The target is the protein archease.

Target sequence: MMPAFETFEHGADVGVRGFGNTLEEAFANGAKAMFSVMVDIERVEAKDTFEIECSSYDLETLFVEWLNRLLTLAGTERVVFSEFRVHIKDYNLKALALGERFDPKRHEPSVEVKGATYSMLKVEKKNHQFMAQCVVDV

Starting binder sequence: SRLSLAELDAEFERAERRLEALGVEGEVDIRELREAIREAGVPDEHKRHPYERFLDWYRELMSGEIDEEEFIEKIEDLGERIERMLAFLAAQ

Predicted structure:
Amino acid sequence: MMPAFETFEHGADVGVRGFGNTLEEAFANGAKAMFSVMVDIERVEAKDTFEIECSSYDLETLFVEWLNRLLTLAGTERVVFSEFRVHIKDYNLKALALGERFDPKRHEPSVEVKGATYSMLKVEKKNHQFMAQCVVDV
Amino acid sequence: SRLSLAELDAEFERAERRLEALGVEGEVDIRELREAIREAGVPDEHKRHPYERFLDWYRELMSGEIDEEEFIEKIEDLGERIERMLAFLAAQ
């Protein structure tokens, strides 16, 4: 049974990995993996909606840009996200990120993610399943 | 910690010389790919990506995980990716 997402160890940092039947699902679940490092995402209500757009020159760098744009948005708006609706055409991404204002008492914060990196960066399709991964700096 | 750009470039050059000695060749000149990355007027992180992809595929070739035909296809695709990178970043 394929998990929606998972994390893995990479030295002092953390790897994040999202899976899906579509590329968009894998990107969404990669974002879930990243926020699960920072908070207990099961405690984050998907009640507020935020729009995000980004683009790049290939799918792998698009994934990194996606994650980093989410970190910037979360910091600027002082929110955390638990659900994502992603649309990708070529190397352009449009998404809705759903979550709520950060509440350190309820969301059980863990470590801060400083940024997504190109380390262990991979976006691939095998047997009709998509996977997106990279290492995030904590 | 990760390799510096200088270390990645040195690894690329070493791999290039090994491939030349093994007679691995395609339509894309690997030396020209290296120079395109080195001379690109783009932020360092964008230079790192093509170096790291090339070295990953080189290691897969040397370990037998992929064959020469697969490797050549990947480095030809890398050339196209570098061109897209340059066009995209120039438009920013």
């Amino acid at each position: 049974m394929m998990p929606a997402f998972e994390t893995f160890e990479h030295g002092a940092d953390v790897g994040v990995r999202g899976f899906g039947n579509t590329l968009e699902e894998a990107f969404a679940n990669g974002a879930k993996a990243m926020f699960s490092v920072m908070v207990d995402i099961e405690r984050v209500e998907a009640k507020d909606t935020f729009e995000i757009e980004c683009s790049s020159y290939d799918l792998e760098t698009l994934f990194v840009e996606w994650l980093n744009r989410l970190l910037t948005l979360a910091g600027t708006e002082r929110v955390v996200f638990s659900e994502f609706r992603v649309h990708i055409k070529d190397y352009n991404l449009k998404a809705l990120a759903l979550g709520e204002r950060f509440d350190p008492k309820r969301h059980e914060p863990s470590v801060e993610v400083k940024g997504a990196t190109y380390s262990m960066l991979k976006v691939e399709k095998k047997n009709h399943q998509f996977m997106a991964q990279c290492v995030v700096d904590v | 910690s990760r390799l510096s750009l200088a270390e990645l470039d040195a690894e690329f050059e070493r791999a290039e010389r090994r491939l030349e000695a093994l007679g691995v060749e395609g339509e894309v000149d690997i030396r020209e790919l290296r120079e395109a990355i080195r001379e690109a007027g783009v932020p360092d992180e964008h230079k790192r990506h093509p170096y790291e992809r090339f070295l990953d595929w080189y290691r897969e070739l040397m370990s037998g995980e992929i064959d020469e035909e697969e490797f050549i296809e990947k480095i030809e695709d890398l050339g196209e990716r570098i061109e897209r990178m340059l066009a995209f970043l120039a438009a920013q």

All structures and binding outcomes here are computed predictions, not experimental measurements.

Q: With the starting binder as the reference, what happens on changing its histidine 46 to phenylalanine, in helix 3?

A: The change is expected to hurt, so the reference stays. His46 rests against target Tyr57 and hydrogen-bonds to it, while the Phe46 design has no reliably predicted placement. Phenylalanine keeps a ring but lacks the polar atoms for that bond, which may explain the loss.

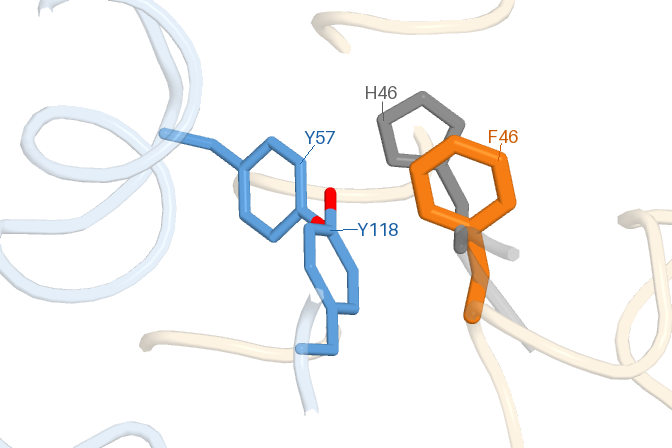
Binder histidine 46 to phenylalanine, with the old side chain gray, the new one orange, and target Tyr57 and Tyr118 blue. Dashes in these pictures mark polar contacts in a single prediction; the text follows the consensus of the predictions, so the two can differ.

Q: What about arginine 53 to histidine, also in helix 3?

A: Predicted affinity is about the same, and the reference stands. Arg53 forms a salt bridge with target Glu60 and a hydrogen bond to the backbone of target Leu121. His53 only hydrogen-bonds to that glutamate, which apparently suffices.

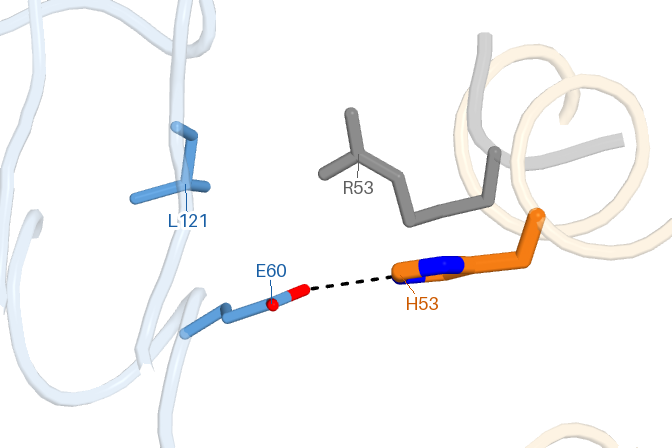
Arginine 53 to histidine, with target Glu60 and Leu121.

Q: How does histidine 49 to asparagine, in helix 3, fare?

A: It comes out ahead in the prediction and becomes the reference. His49 lay against target Glu60, Tyr118 and Leu121; the smaller Asn49 keeps the Tyr118 contact and hydrogen-bonds to target Tyr57. The binder shifts, and its Ser1 backbone gains hydrogen bonds to target Asp13, Asp137 and Val138. Meanwhile, binder His46 leaves Tyr57 and binder Arg53 loses its bond to Leu121. The benefit may come from this whole rearrangement.

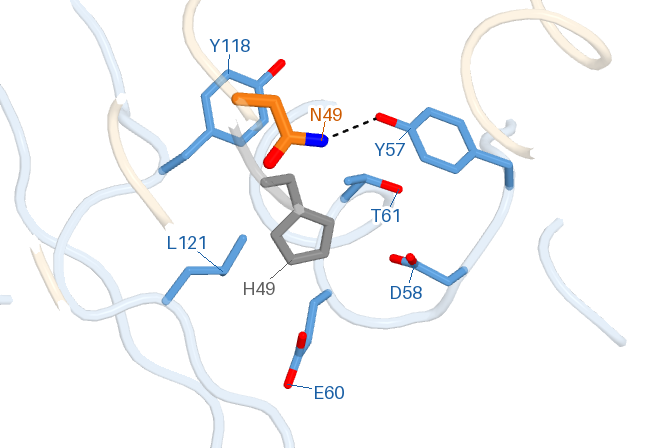
Histidine 49 to asparagine, with target residues including Tyr57, Glu60, Tyr118 and Leu121.

Q: What follows from aspartate 56 to tyrosine, further along helix 3?

A: Predicted affinity is far lower, and Asp56 stays. It hydrogen-bonds to target Ser119 and the backbone of target Met120. With tyrosine, the binder cannot be placed with confidence, perhaps because a bulky ring does not fit against this loop.

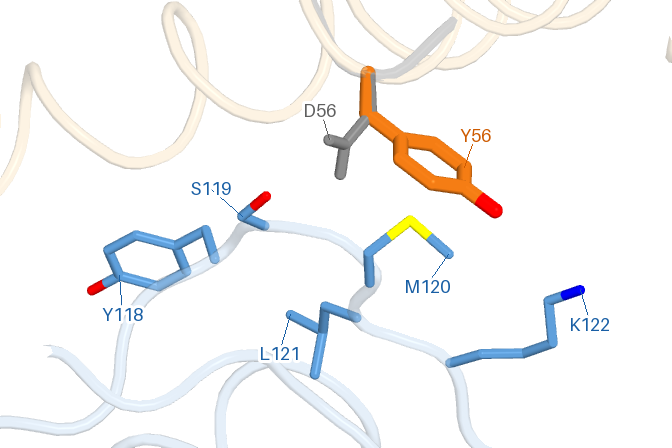
Aspartate 56 to tyrosine, overlaid on the reference pose, with target Tyr118 through Lys122.

Q: In helix 4, what does phenylalanine 88 to histidine do?

A: It is expected to reduce affinity sharply and is dropped. Phe88 lies across target Ser55, Ser56 and Tyr57, whereas His88 gives no dependable model of the complex. A smaller, more polar ring probably covers this patch poorly.

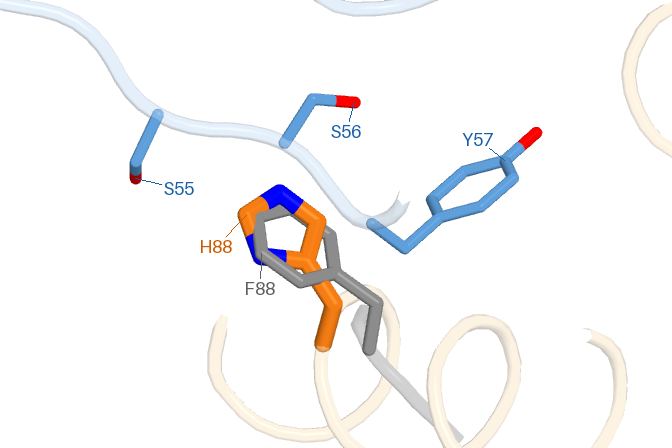
Phenylalanine 88 to histidine, with target Ser55, Ser56 and Tyr57.

Q: Back in helix 3, how does aspartate 56 to glutamate compare?

A: This design comes out behind in the prediction and is set aside. Glu56 trades the hydrogen bonds to target Ser119 and Met120 for a salt bridge with target Lys122. The binder moves, bringing its His46 against target Tyr57 and Tyr118 but breaking its Ser1 hydrogen bonds. Since the charge is unchanged, the extra length is the likely problem.

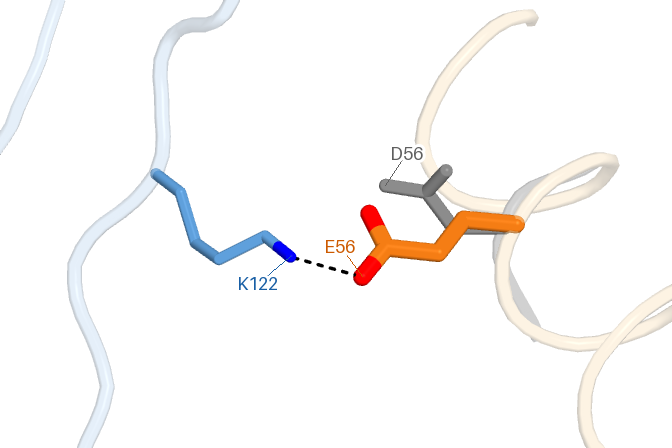
Aspartate 56 to glutamate, with target Lys122 and the old binder overlaid on the new pose.

Q: And phenylalanine 88 to methionine?

A: Predicted affinity is much lower, so Phe88 remains. Its contacts with target Ser55, Ser56 and Tyr57 give way to an uncertain placement. Taken with the histidine result, this suggests that the site needs a side chain that is both flat and nonpolar.

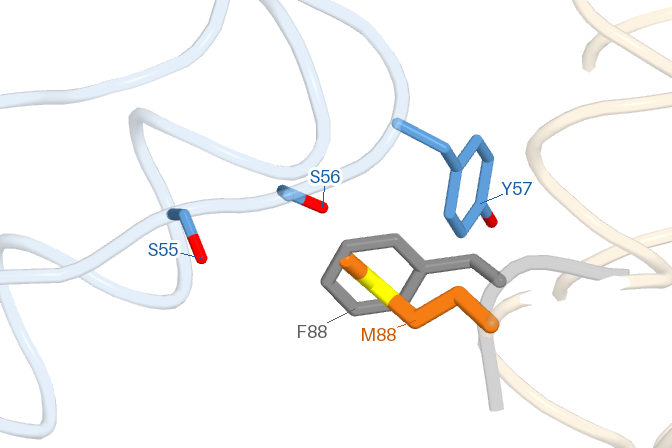
Phenylalanine 88 to methionine, with target Ser55, Ser56 and Tyr57.

Q: What is the effect of methionine 85 to isoleucine, in helix 4?

A: It is expected to hurt badly and is not kept. Met85 leans on target Tyr57, and the Ile85 design finds no convincing position. Isoleucine is shorter and branches near the backbone, so it may fail to fit against the ring.

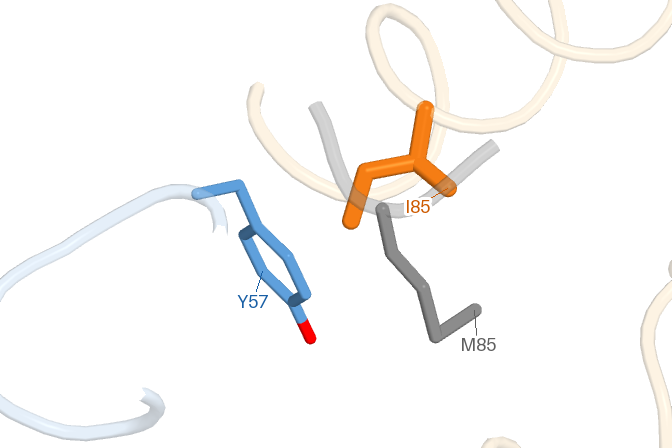
Methionine 85 to isoleucine, overlaid on the reference pose, with target Tyr57.

Q: What if glutamate 52 to isoleucine and arginine 59 to proline, in helix 3, are combined with arginine 84 to lysine, in helix 4?

A: The design comes out far behind in the prediction, and none of the changes carries forward. In the reference, Glu52 touches target Tyr118 and hydrogen-bonds to its backbone, Arg59 has no consistent target contact, and Arg84 grazes target Tyr57 and Asp58. The new complex is not reliably modelled. Isoleucine cannot make that hydrogen bond and proline tends to break helices, but no single change can be blamed.

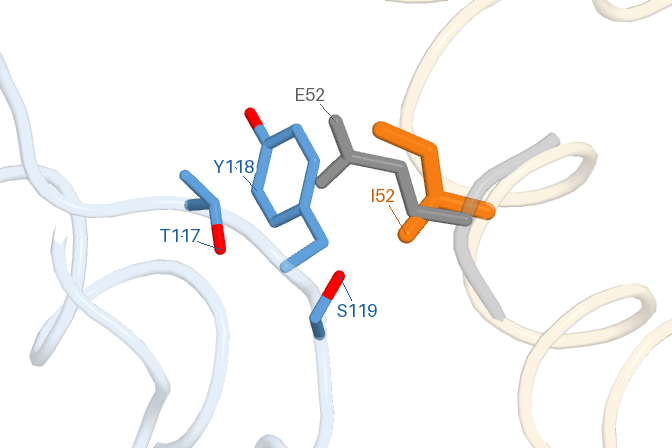
Glutamate 52 to isoleucine, with target Thr117, Tyr118 and Ser119.

Q: How does glutamate 52 to methionine do on its own?

A: It is expected to reduce affinity, so Glu52 stays. Met52 touches target Tyr118 and Ser119 but gives up the Tyr118 backbone bond, and the binder's Ser1 bonds also go. New salt bridges, from binder Arg53 to target Asp58 and binder Glu60 to target Lys122, apparently do not compensate.

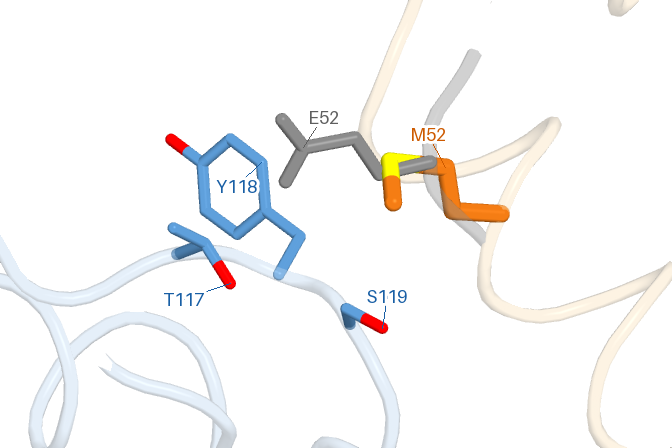
Glutamate 52 to methionine, with target Thr117, Tyr118 and Ser119.

Q: What about methionine 85 to leucine?

A: Predicted affinity is lower, and Met85 is retained. Both side chains sit against target Tyr57, so the contacts do not explain the difference. Alongside isoleucine, the result suggests a preference for a flexible, unbranched chain.

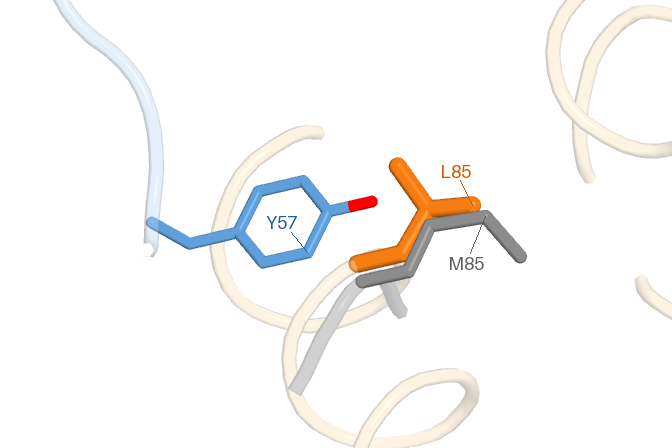
Methionine 85 to leucine, with target Tyr57.

Q: What comes of arginine 53 to lysine?

A: The designs come out about level in the prediction, and Arg53 stays. Lys53 preserves the salt bridge with target Glu60 and adds a hydrogen bond to the target's Leu121 backbone. Elsewhere, gains and losses seem to offset: among them, binder Glu60 pairs with target Lys122, while binder Glu52 loses its bond to target Tyr118.

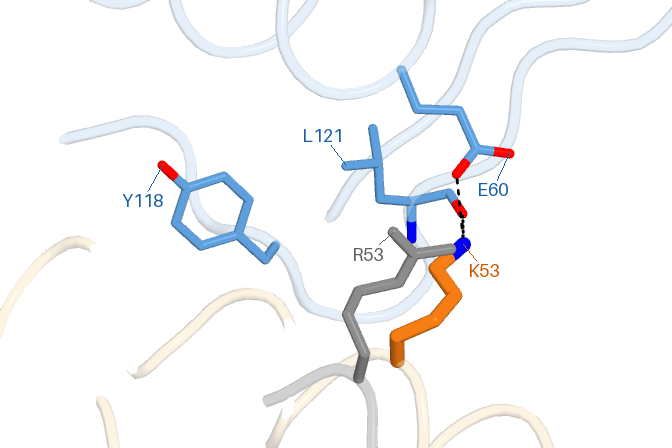
Arginine 53 to lysine, with target Glu60, Tyr118 and Leu121.

Q: How does arginine 48 to glutamate, in helix 3, turn out?

A: It is expected to hurt greatly and is discarded. Arg48 lies against target Tyr118, while the Glu48 design has no trustworthy placement. A shorter, negative side chain may be a poor substitute for a long, positive one beside an aromatic ring.

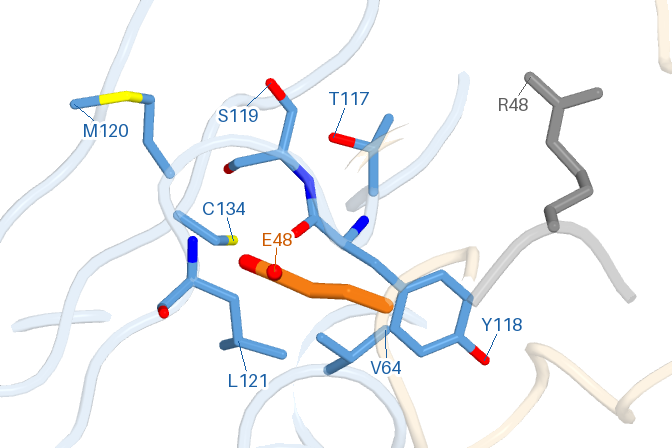
Arginine 48 to glutamate, overlaid on the reference pose, with target residues including Thr117 through Leu121.

Q: What happens with leucine 89 to phenylalanine, near the end of helix 4?

A: The change is expected to enhance affinity, and this design becomes the reference. Leu89 has no consistent target contact, whereas Phe89 just brushes target Tyr57; binder Ser1 loses its bond to target Asp13. The larger ring may help enclose Tyr57, though so light a contact hardly explains the gain.

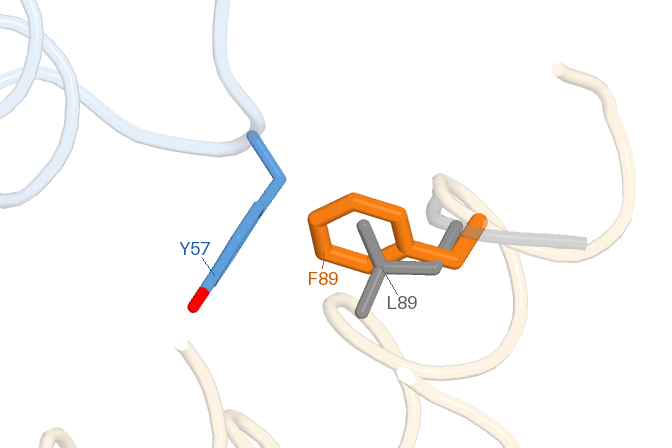
Leucine 89 to phenylalanine, with target Tyr57.

Q: What about serine 1 to histidine, at the binder's amino terminus, together with asparagine 49 to methionine and aspartate 56 to serine?

A: Predicted affinity is far higher, and all three changes enter the reference. Ser1 only skimmed the target, and His1 makes no steady contact. Met49 replaces the hydrogen bond to target Tyr57 with packing, and still touches target Tyr118. Binder Ser56 loses aspartate's hydrogen bond to target Ser119 but stays against it and keeps the bond to the target's Met120 backbone. Binder Arg2 leaves target Asp137, and binder Glu52 loses a bond to the Ser119 backbone. Methionine plausibly suits the two aromatic rings, but the credit cannot be divided among the changes.

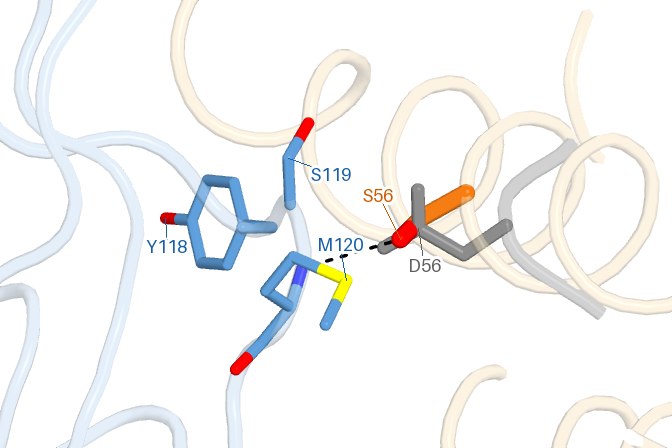
Aspartate 56 to serine, with target Tyr118, Ser119 and Met120.

Q: How does histidine 46 to isoleucine fare?

A: It comes out far behind in the prediction, so His46 stays. Histidine lightly touches target Glu65 and Tyr118; isoleucine holds no stable contact, and binder Phe88 loses touch with target Ser55. These small differences do not fully account for so large a drop.

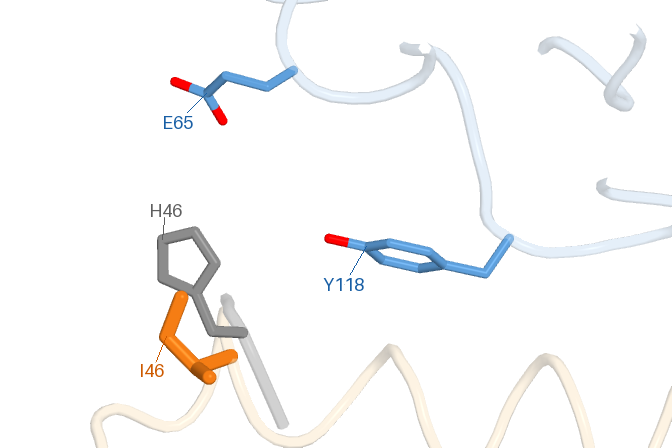
Histidine 46 to isoleucine, with target Glu65 and Tyr118.

Q: What does methionine 49 to tyrosine do?

A: Predicted affinity is much lower, and Met49 is kept. Tyr49 still meets target Tyr57 and Tyr118, adding contact with target Thr61 and a hydrogen bond to target Asp58. However, binder Arg53 parts from target Leu121, and binder Ser56 from target Ser119 and Met120. The bulky ring may gain its own contacts by prying helix 3 off that loop.

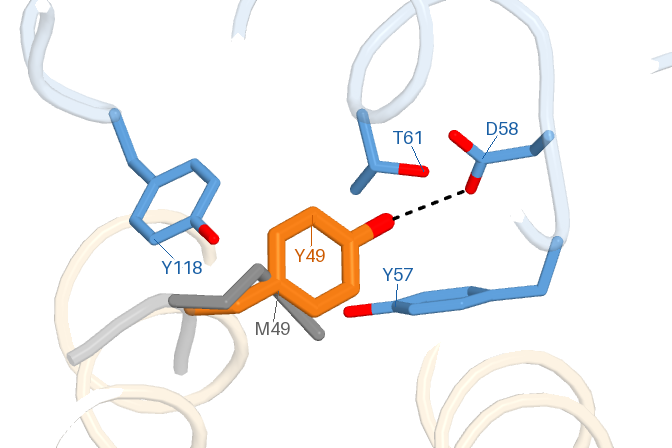
Methionine 49 to tyrosine, with target Tyr57, Asp58, Thr61 and Tyr118.

The best design, far ahead of the start in the prediction, carries serine 1 to histidine, histidine 49 to methionine, aspartate 56 to serine and leucine 89 to phenylalanine.

Its sequence: HRLSLAELDAEFERAERRLEALGVEGEVDIRELREAIREAGVPDEHKRMPYERFLSWYRELMSGEIDEEEFIEKIEDLGERIERMLAFFAAQ

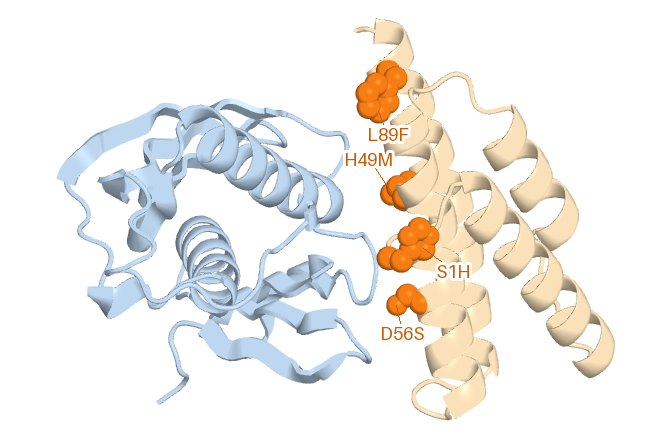
The final complex, with the target pale blue, the binder pale orange and side chains that differ from the start as orange spheres.

The predictions favor a binder that surrounds target Tyr57 and Tyr118. At Tyr57, that means flexible methionines at binder positions 49 and 85 and a nonpolar aromatic ring at 88, supported by Arg84 and Phe89. At Tyr118, binder Met49 is joined by Arg48 and by Glu52, which hydrogen-bonds to the target backbone. A short polar side chain at binder position 56 suits target Ser119 and Met120. Binder Arg81 pairs with target Asp58 and Glu60, and position 53 engages the latter about equally well with arginine, lysine or histidine.

The predictions disfavor phenylalanine or isoleucine in place of binder His46, glutamate at 48, tyrosine at 49, methionine at 52, longer side chains at 56, branched ones at 85, and histidine or methionine at 88. They also caution against gaining contacts at one position at the cost of those nearby.